The starting design is an antibody Fv set against a helix of its target, the cytotoxic translational repressor of a toxin-antitoxin stability system from Hoeflea.

Target: MTWAVSFTKSARKQFSKLNPTDRSRVLKFLHERVVPHPDPRLLAKRLQGKTEELWRFRVGDLRIIVQISEGLMTIVVIEIGHRREIYR

Starting design: VH: EVQLVQSGAEVKKPGASVKVSCKASGYTITVDATHWVRQAPGQGLEWIGGIDLALGQAFYRRKFQGRVTMTADTSTSTVYMELSSLRSEDTAVYYCAREYYYYDKYTYYWGQGTLVTVSS VL: DVQVTQSPSSLSASVGDRVTITCRSSQSLLDSDGKSYLSWYLHKPGKAPQLLIYEASTRASGVPDRFSGSGSGTDFTLTISSLQPEDFATYYCQQDRSIMLTFGQGTKVEIK

All structures and binding outcomes here are computed, not measured. Binder residues are marked HC (heavy chain) or LC (light chain) and numbered sequentially along each; unmarked residues are the target's. The interface centres on Lys9, which forms salt bridges with HC Glu99 and LC Asp96 and hydrogen bonds with HC Tyr101 and HC Tyr106. Nearby, LC Asp31 and LC Ser32 hydrogen-bond to Ser10, and LC Glu55 pairs with Lys13. Each step is compared with the baseline, the best design up to that point.

Introducing LC K35G + M100S gives a decline in predicted binding. LC Lys35 sits near the like charge of Lys13, while LC Met100 has no stable contact. The variant cannot be placed reliably, and the old contacts do not explain the decline.

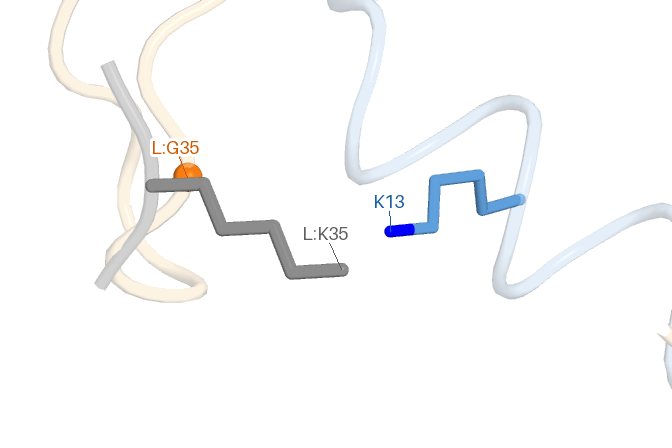
LC K35G beside Lys13, with the old side chain in gray, the new in orange and target residues in blue. Each close-up shows one of several predicted models, with close polar atoms joined by dashes; the text counts only contacts that most of the models share.

In silico, the affinity of the LC S32N + D33Q variant falls below the baseline. LC Ser32 hydrogen-bonds to Ser10 and Glu79, and LC Asp33 rests against Ser10. No dependable pose emerges, but the longer amides may fit this polar patch poorly.

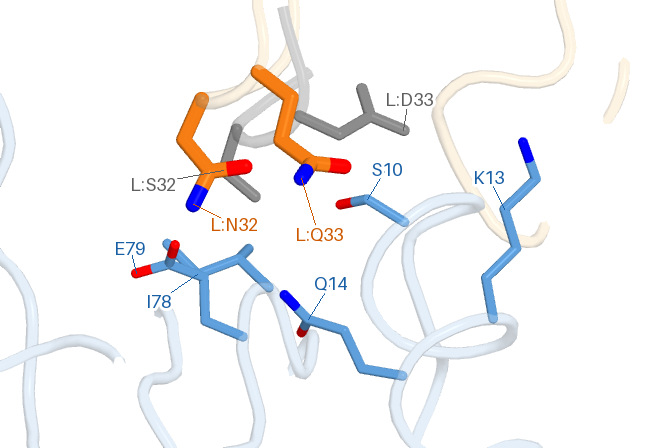
LC S32N + D33Q laid onto the earlier pose, near Ser10 and Glu79.

Put simply, HC Y106F + LC D31Y is predicted to loosen the binder's hold. The pair removes the hydroxyl of HC Tyr106, a partner of Lys9, and the carboxylate of LC Asp31, which bonds to Ser10. Either loss could matter, although the new arrangement is uncertain.

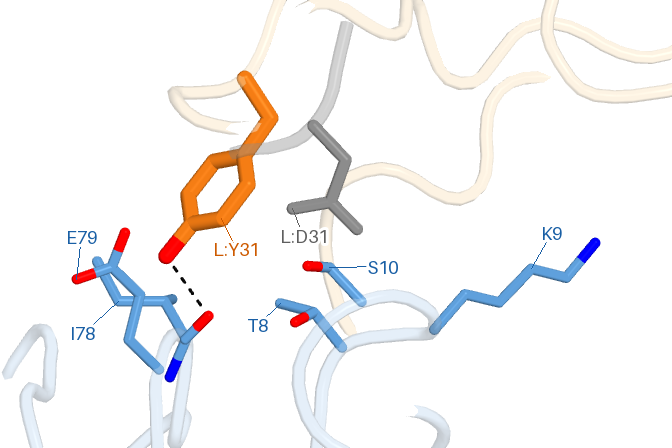
LC D31Y with Thr8, Lys9 and Ser10.

According to the model, LC R97Y + S98I likely enhances binding greatly. LC Tyr97 keeps the arginine's backbone hydrogen bond to Lys9 and adds packing against Thr8. LC Ile98 reaches Val76, where serine only grazed the target, and LC Ile99 gains contact with Arg12. Burying more nonpolar surface plausibly explains the gain, though neither substitution is tested alone. Both enter the baseline.

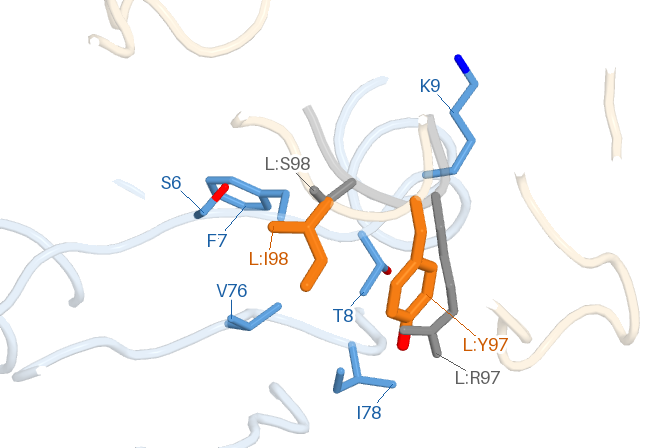
LC R97Y + S98I with Thr8, Lys9 and Val76.

Introducing LC Y37S + D96Y lowers predicted binding. LC Tyr37 lies against Lys9 and hydrogen-bonds to Lys13, whereas serine hardly reaches Lys9. LC Tyr96 still touches Lys9 but cannot replace the aspartate's salt bridge. The lysine probably suffers from losing both cover and a countercharge.

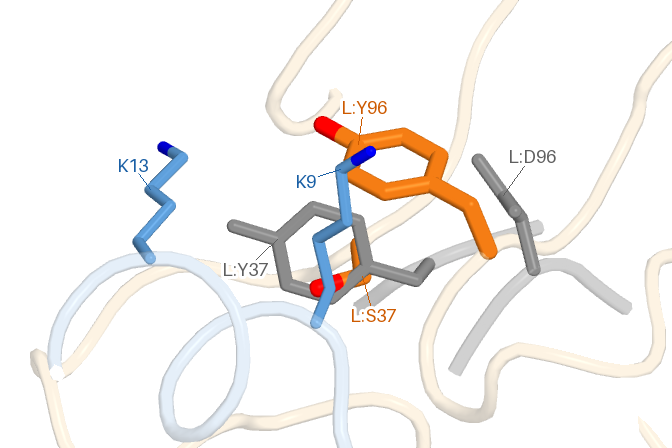
LC Y37S + D96Y with Lys9 and Lys13.

The computed affinity of HC A54D + F59N is about level with the baseline, which is retained. HC Asp54 forms a salt bridge with Arg12, which alanine merely brushed. HC Asn59 exchanges aromatic packing on Ser6 and Phe7 for a hydrogen bond to the Val5 backbone. The polar gains may offset the lost packing.

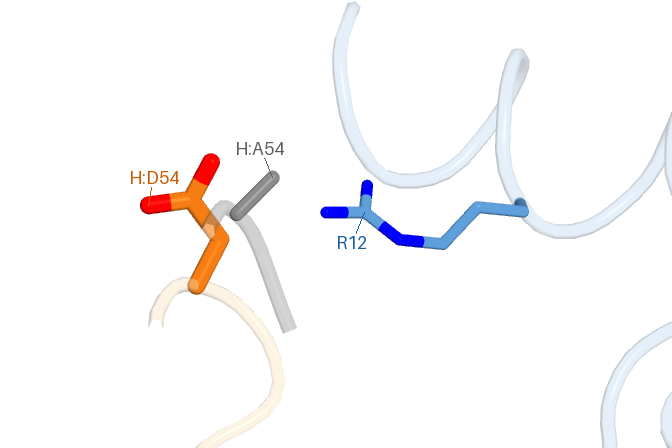
HC A54D with Arg12.

In short, HC T107R + LC I98D is expected to make the binder hold far less tightly. HC Thr107 has no consistent contact, while LC Ile98 leans on Val76. A carboxylate would suit that nonpolar neighbour poorly, but the variant has no reliable pose and the arginine may also contribute.

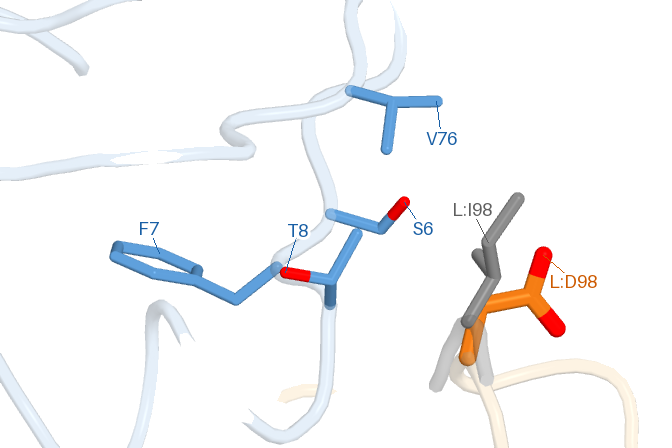
LC I98D with Phe7, Thr8 and Val76.

The model indicates that HC A54W + L55E likely diminishes binding sharply. HC Leu55 nestles against Phe7 and Phe15, and HC Ala54 skims Arg12 and Phe15. Although the variant's placement is unresolved, glutamate would bring charge to an aromatic patch, and tryptophan may crowd it.

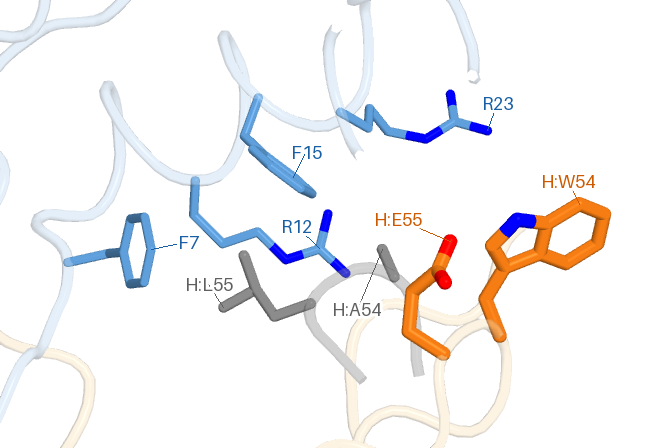
HC A54W + L55E laid onto the earlier pose, with Phe7, Arg12 and Phe15.

Introducing LC Y37F + Y97F brings a decline in modelled binding. Each substitution removes a hydroxyl. LC Phe97 preserves the tyrosine's contacts, while LC Phe37 stays on Lys9 but loses the bond to Lys13. The salt bridge from HC Glu99 to Lys9 and the bond from LC Asp31 to the Ser10 backbone also disappear, so the cost may be indirect.

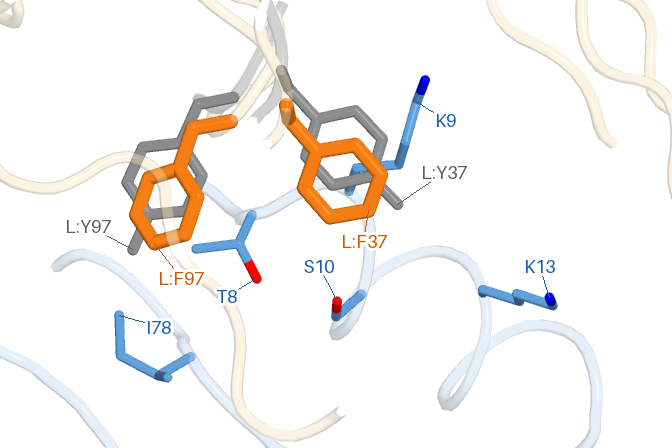
LC Y37F + Y97F with Thr8, Lys9 and Lys13.

In silico, HC L55K drops affinity far below the baseline. Leucine's contacts with Phe7 and Phe15 give way to a complex that cannot be modelled with confidence. This step isolates the position and, together with the glutamate variant, suggests that the aromatic patch disfavours charge of either sign.

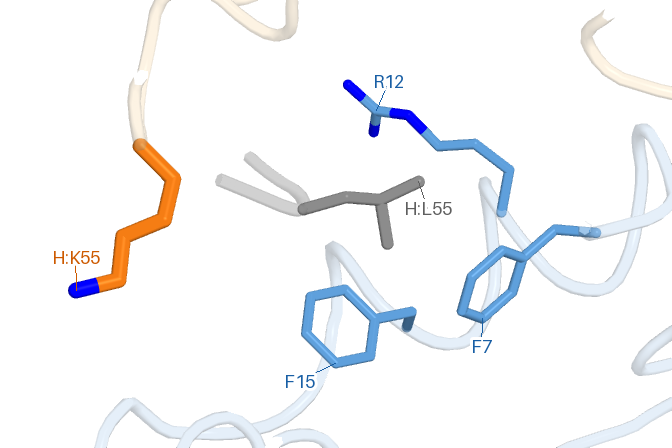
HC L55K laid onto the earlier pose, with Phe7, Arg12 and Phe15.

Put simply, HC Y103D + Y108D is predicted to tighten binding, and both substitutions join the baseline. Neither position contacts the target steadily before or after. Elsewhere, HC Tyr106 loses its bond to Lys9 and LC Ile99 its packing on Arg12, so contacts do not explain the gain. Longer-range attraction to the basic helix is one possibility.

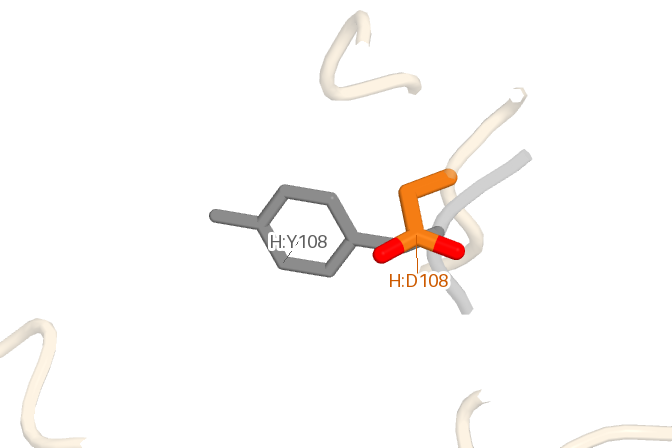
HC Y108D, with no target residue close enough to be drawn.

Introducing LC Y97V + I99T weakens predicted binding. LC Val97 retains the backbone bond to Lys9 but gives up the ring's packing on Thr8. LC Thr99 still touches Phe7, yet lacks isoleucine's backbone hydrogen bond to it. Larger side chains may help seat this loop along the target's main chain.

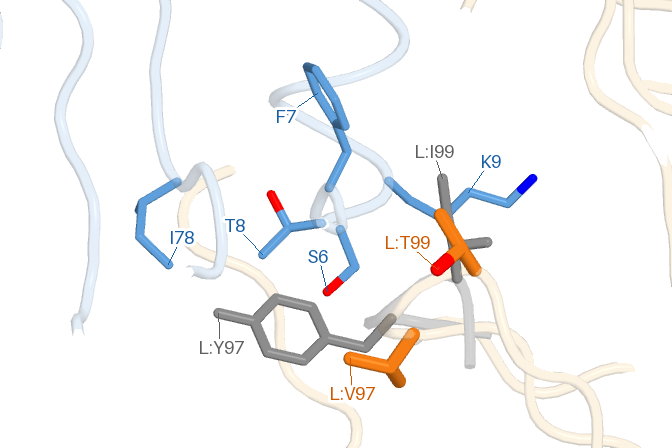
LC Y97V + I99T with Phe7, Thr8 and Lys9.

The computed affinity of HC T107I + LC M100L declines steeply. HC position 107 remains without stable contact, and LC Leu100 meets Ser6, which methionine only grazed. HC Phe59 loses its packing on Ser6, as does LC Ser32 on Glu79. These small shifts hardly account for the result; altered loop support within the antibody might.

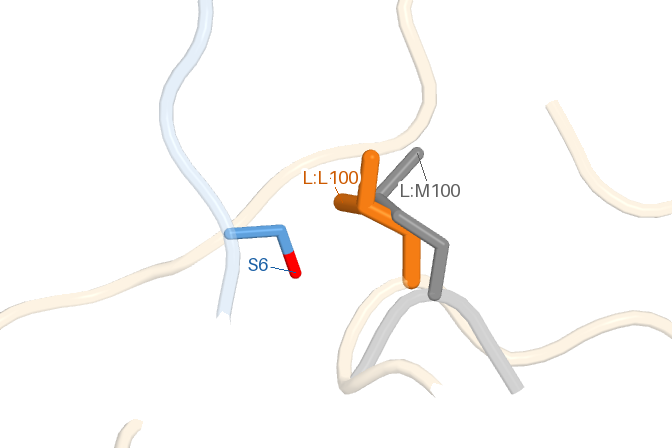
LC M100L with Ser6.

In plain terms, LC Y37Q is expected to make the binder hold more tightly, and it is carried forward. Glutamine keeps the packing on Lys9 without the hydrogen bond to Lys13, so that bond appears dispensable. LC Lys35 no longer lies close to Lys13, and LC Ile98 shifts from Val76 to Thr8. Reduced repulsion between the lysines may underlie the gain.

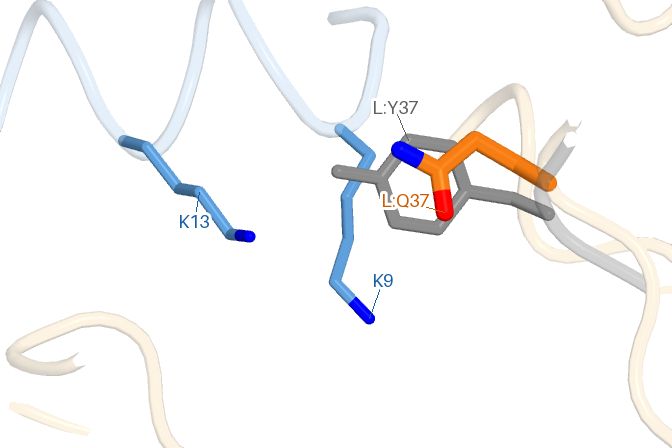
LC Y37Q with Lys9 and Lys13.

According to the model, HC Y101E + LC Q37Y likely diminishes binding. HC Tyr101 lies across Lys9 and Arg12, whereas glutamate makes no lasting contact despite its complementary charge. The restored LC Tyr37 still meets Lys9. HC Glu99 gains a salt bridge to Arg12, but LC Glu55 loses its own to Lys13. Both the missing ring and the reversal at LC position 37 may contribute.

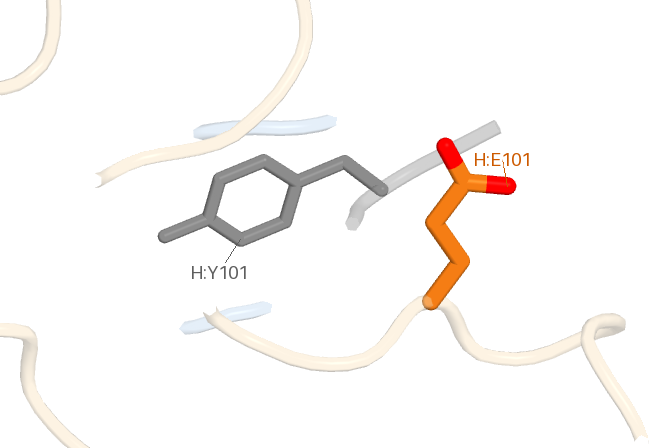
HC Y101E, with the old binder laid onto the new pose and no target residue close enough to be drawn.

The highest-ranked design of the series combines HC Y103D + Y108D with LC Y37Q + R97Y + S98I. Its interface is modelled confidently, and its predicted binding is far better than that of the start.

Final design: VH: EVQLVQSGAEVKKPGASVKVSCKASGYTITVDATHWVRQAPGQGLEWIGGIDLALGQAFYRRKFQGRVTMTADTSTSTVYMELSSLRSEDTAVYYCAREYYYDDKYTDYWGQGTLVTVSS VL: DVQVTQSPSSLSASVGDRVTITCRSSQSLLDSDGKSQLSWYLHKPGKAPQLLIYEASTRASGVPDRFSGSGSGTDFTLTISSLQPEDFATYYCQQDYIIMLTFGQGTKVEIK

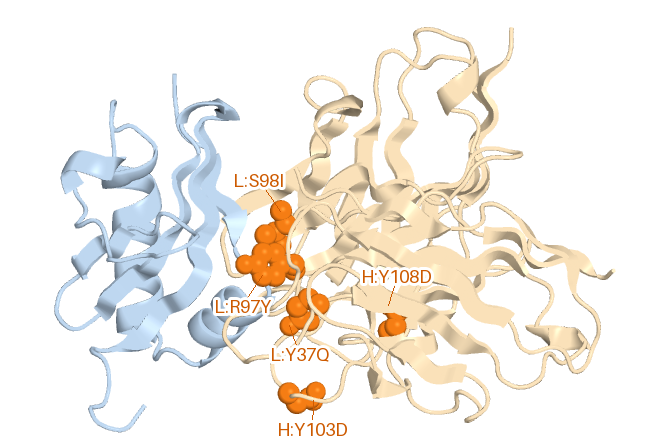
The whole final complex, with the target in pale blue, the binder in pale orange and side chains that differ from the start as orange spheres.

The predictions favour a binder that meets the basic helix with carboxylates: HC Glu99 and LC Asp96 for Lys9, HC Asp52 for Arg12, and LC Glu55 for Lys13. HC Tyr101 and LC Gln37 supply packing around Lys9, and the short polar LC Asp31 and LC Ser32 hold Ser10. Aspartates at HC positions 103 and 108 are favoured as a pair, without steady contact.

Beside the charged site, the preference is for nonpolar bulk: HC Leu55 against Phe7 and Phe15, an aromatic ring at LC position 97, and isoleucines at LC positions 98 and 99, in a loop whose backbone bonds to Phe7 and Lys9. The clearest thing to avoid is charge at HC position 55. On the weaker evidence of paired substitutions, the predictions also argue against acids at LC position 98 or HC position 101, tyrosine in place of LC Asp31 or LC Asp96, and changes to HC Thr107 or LC Met100.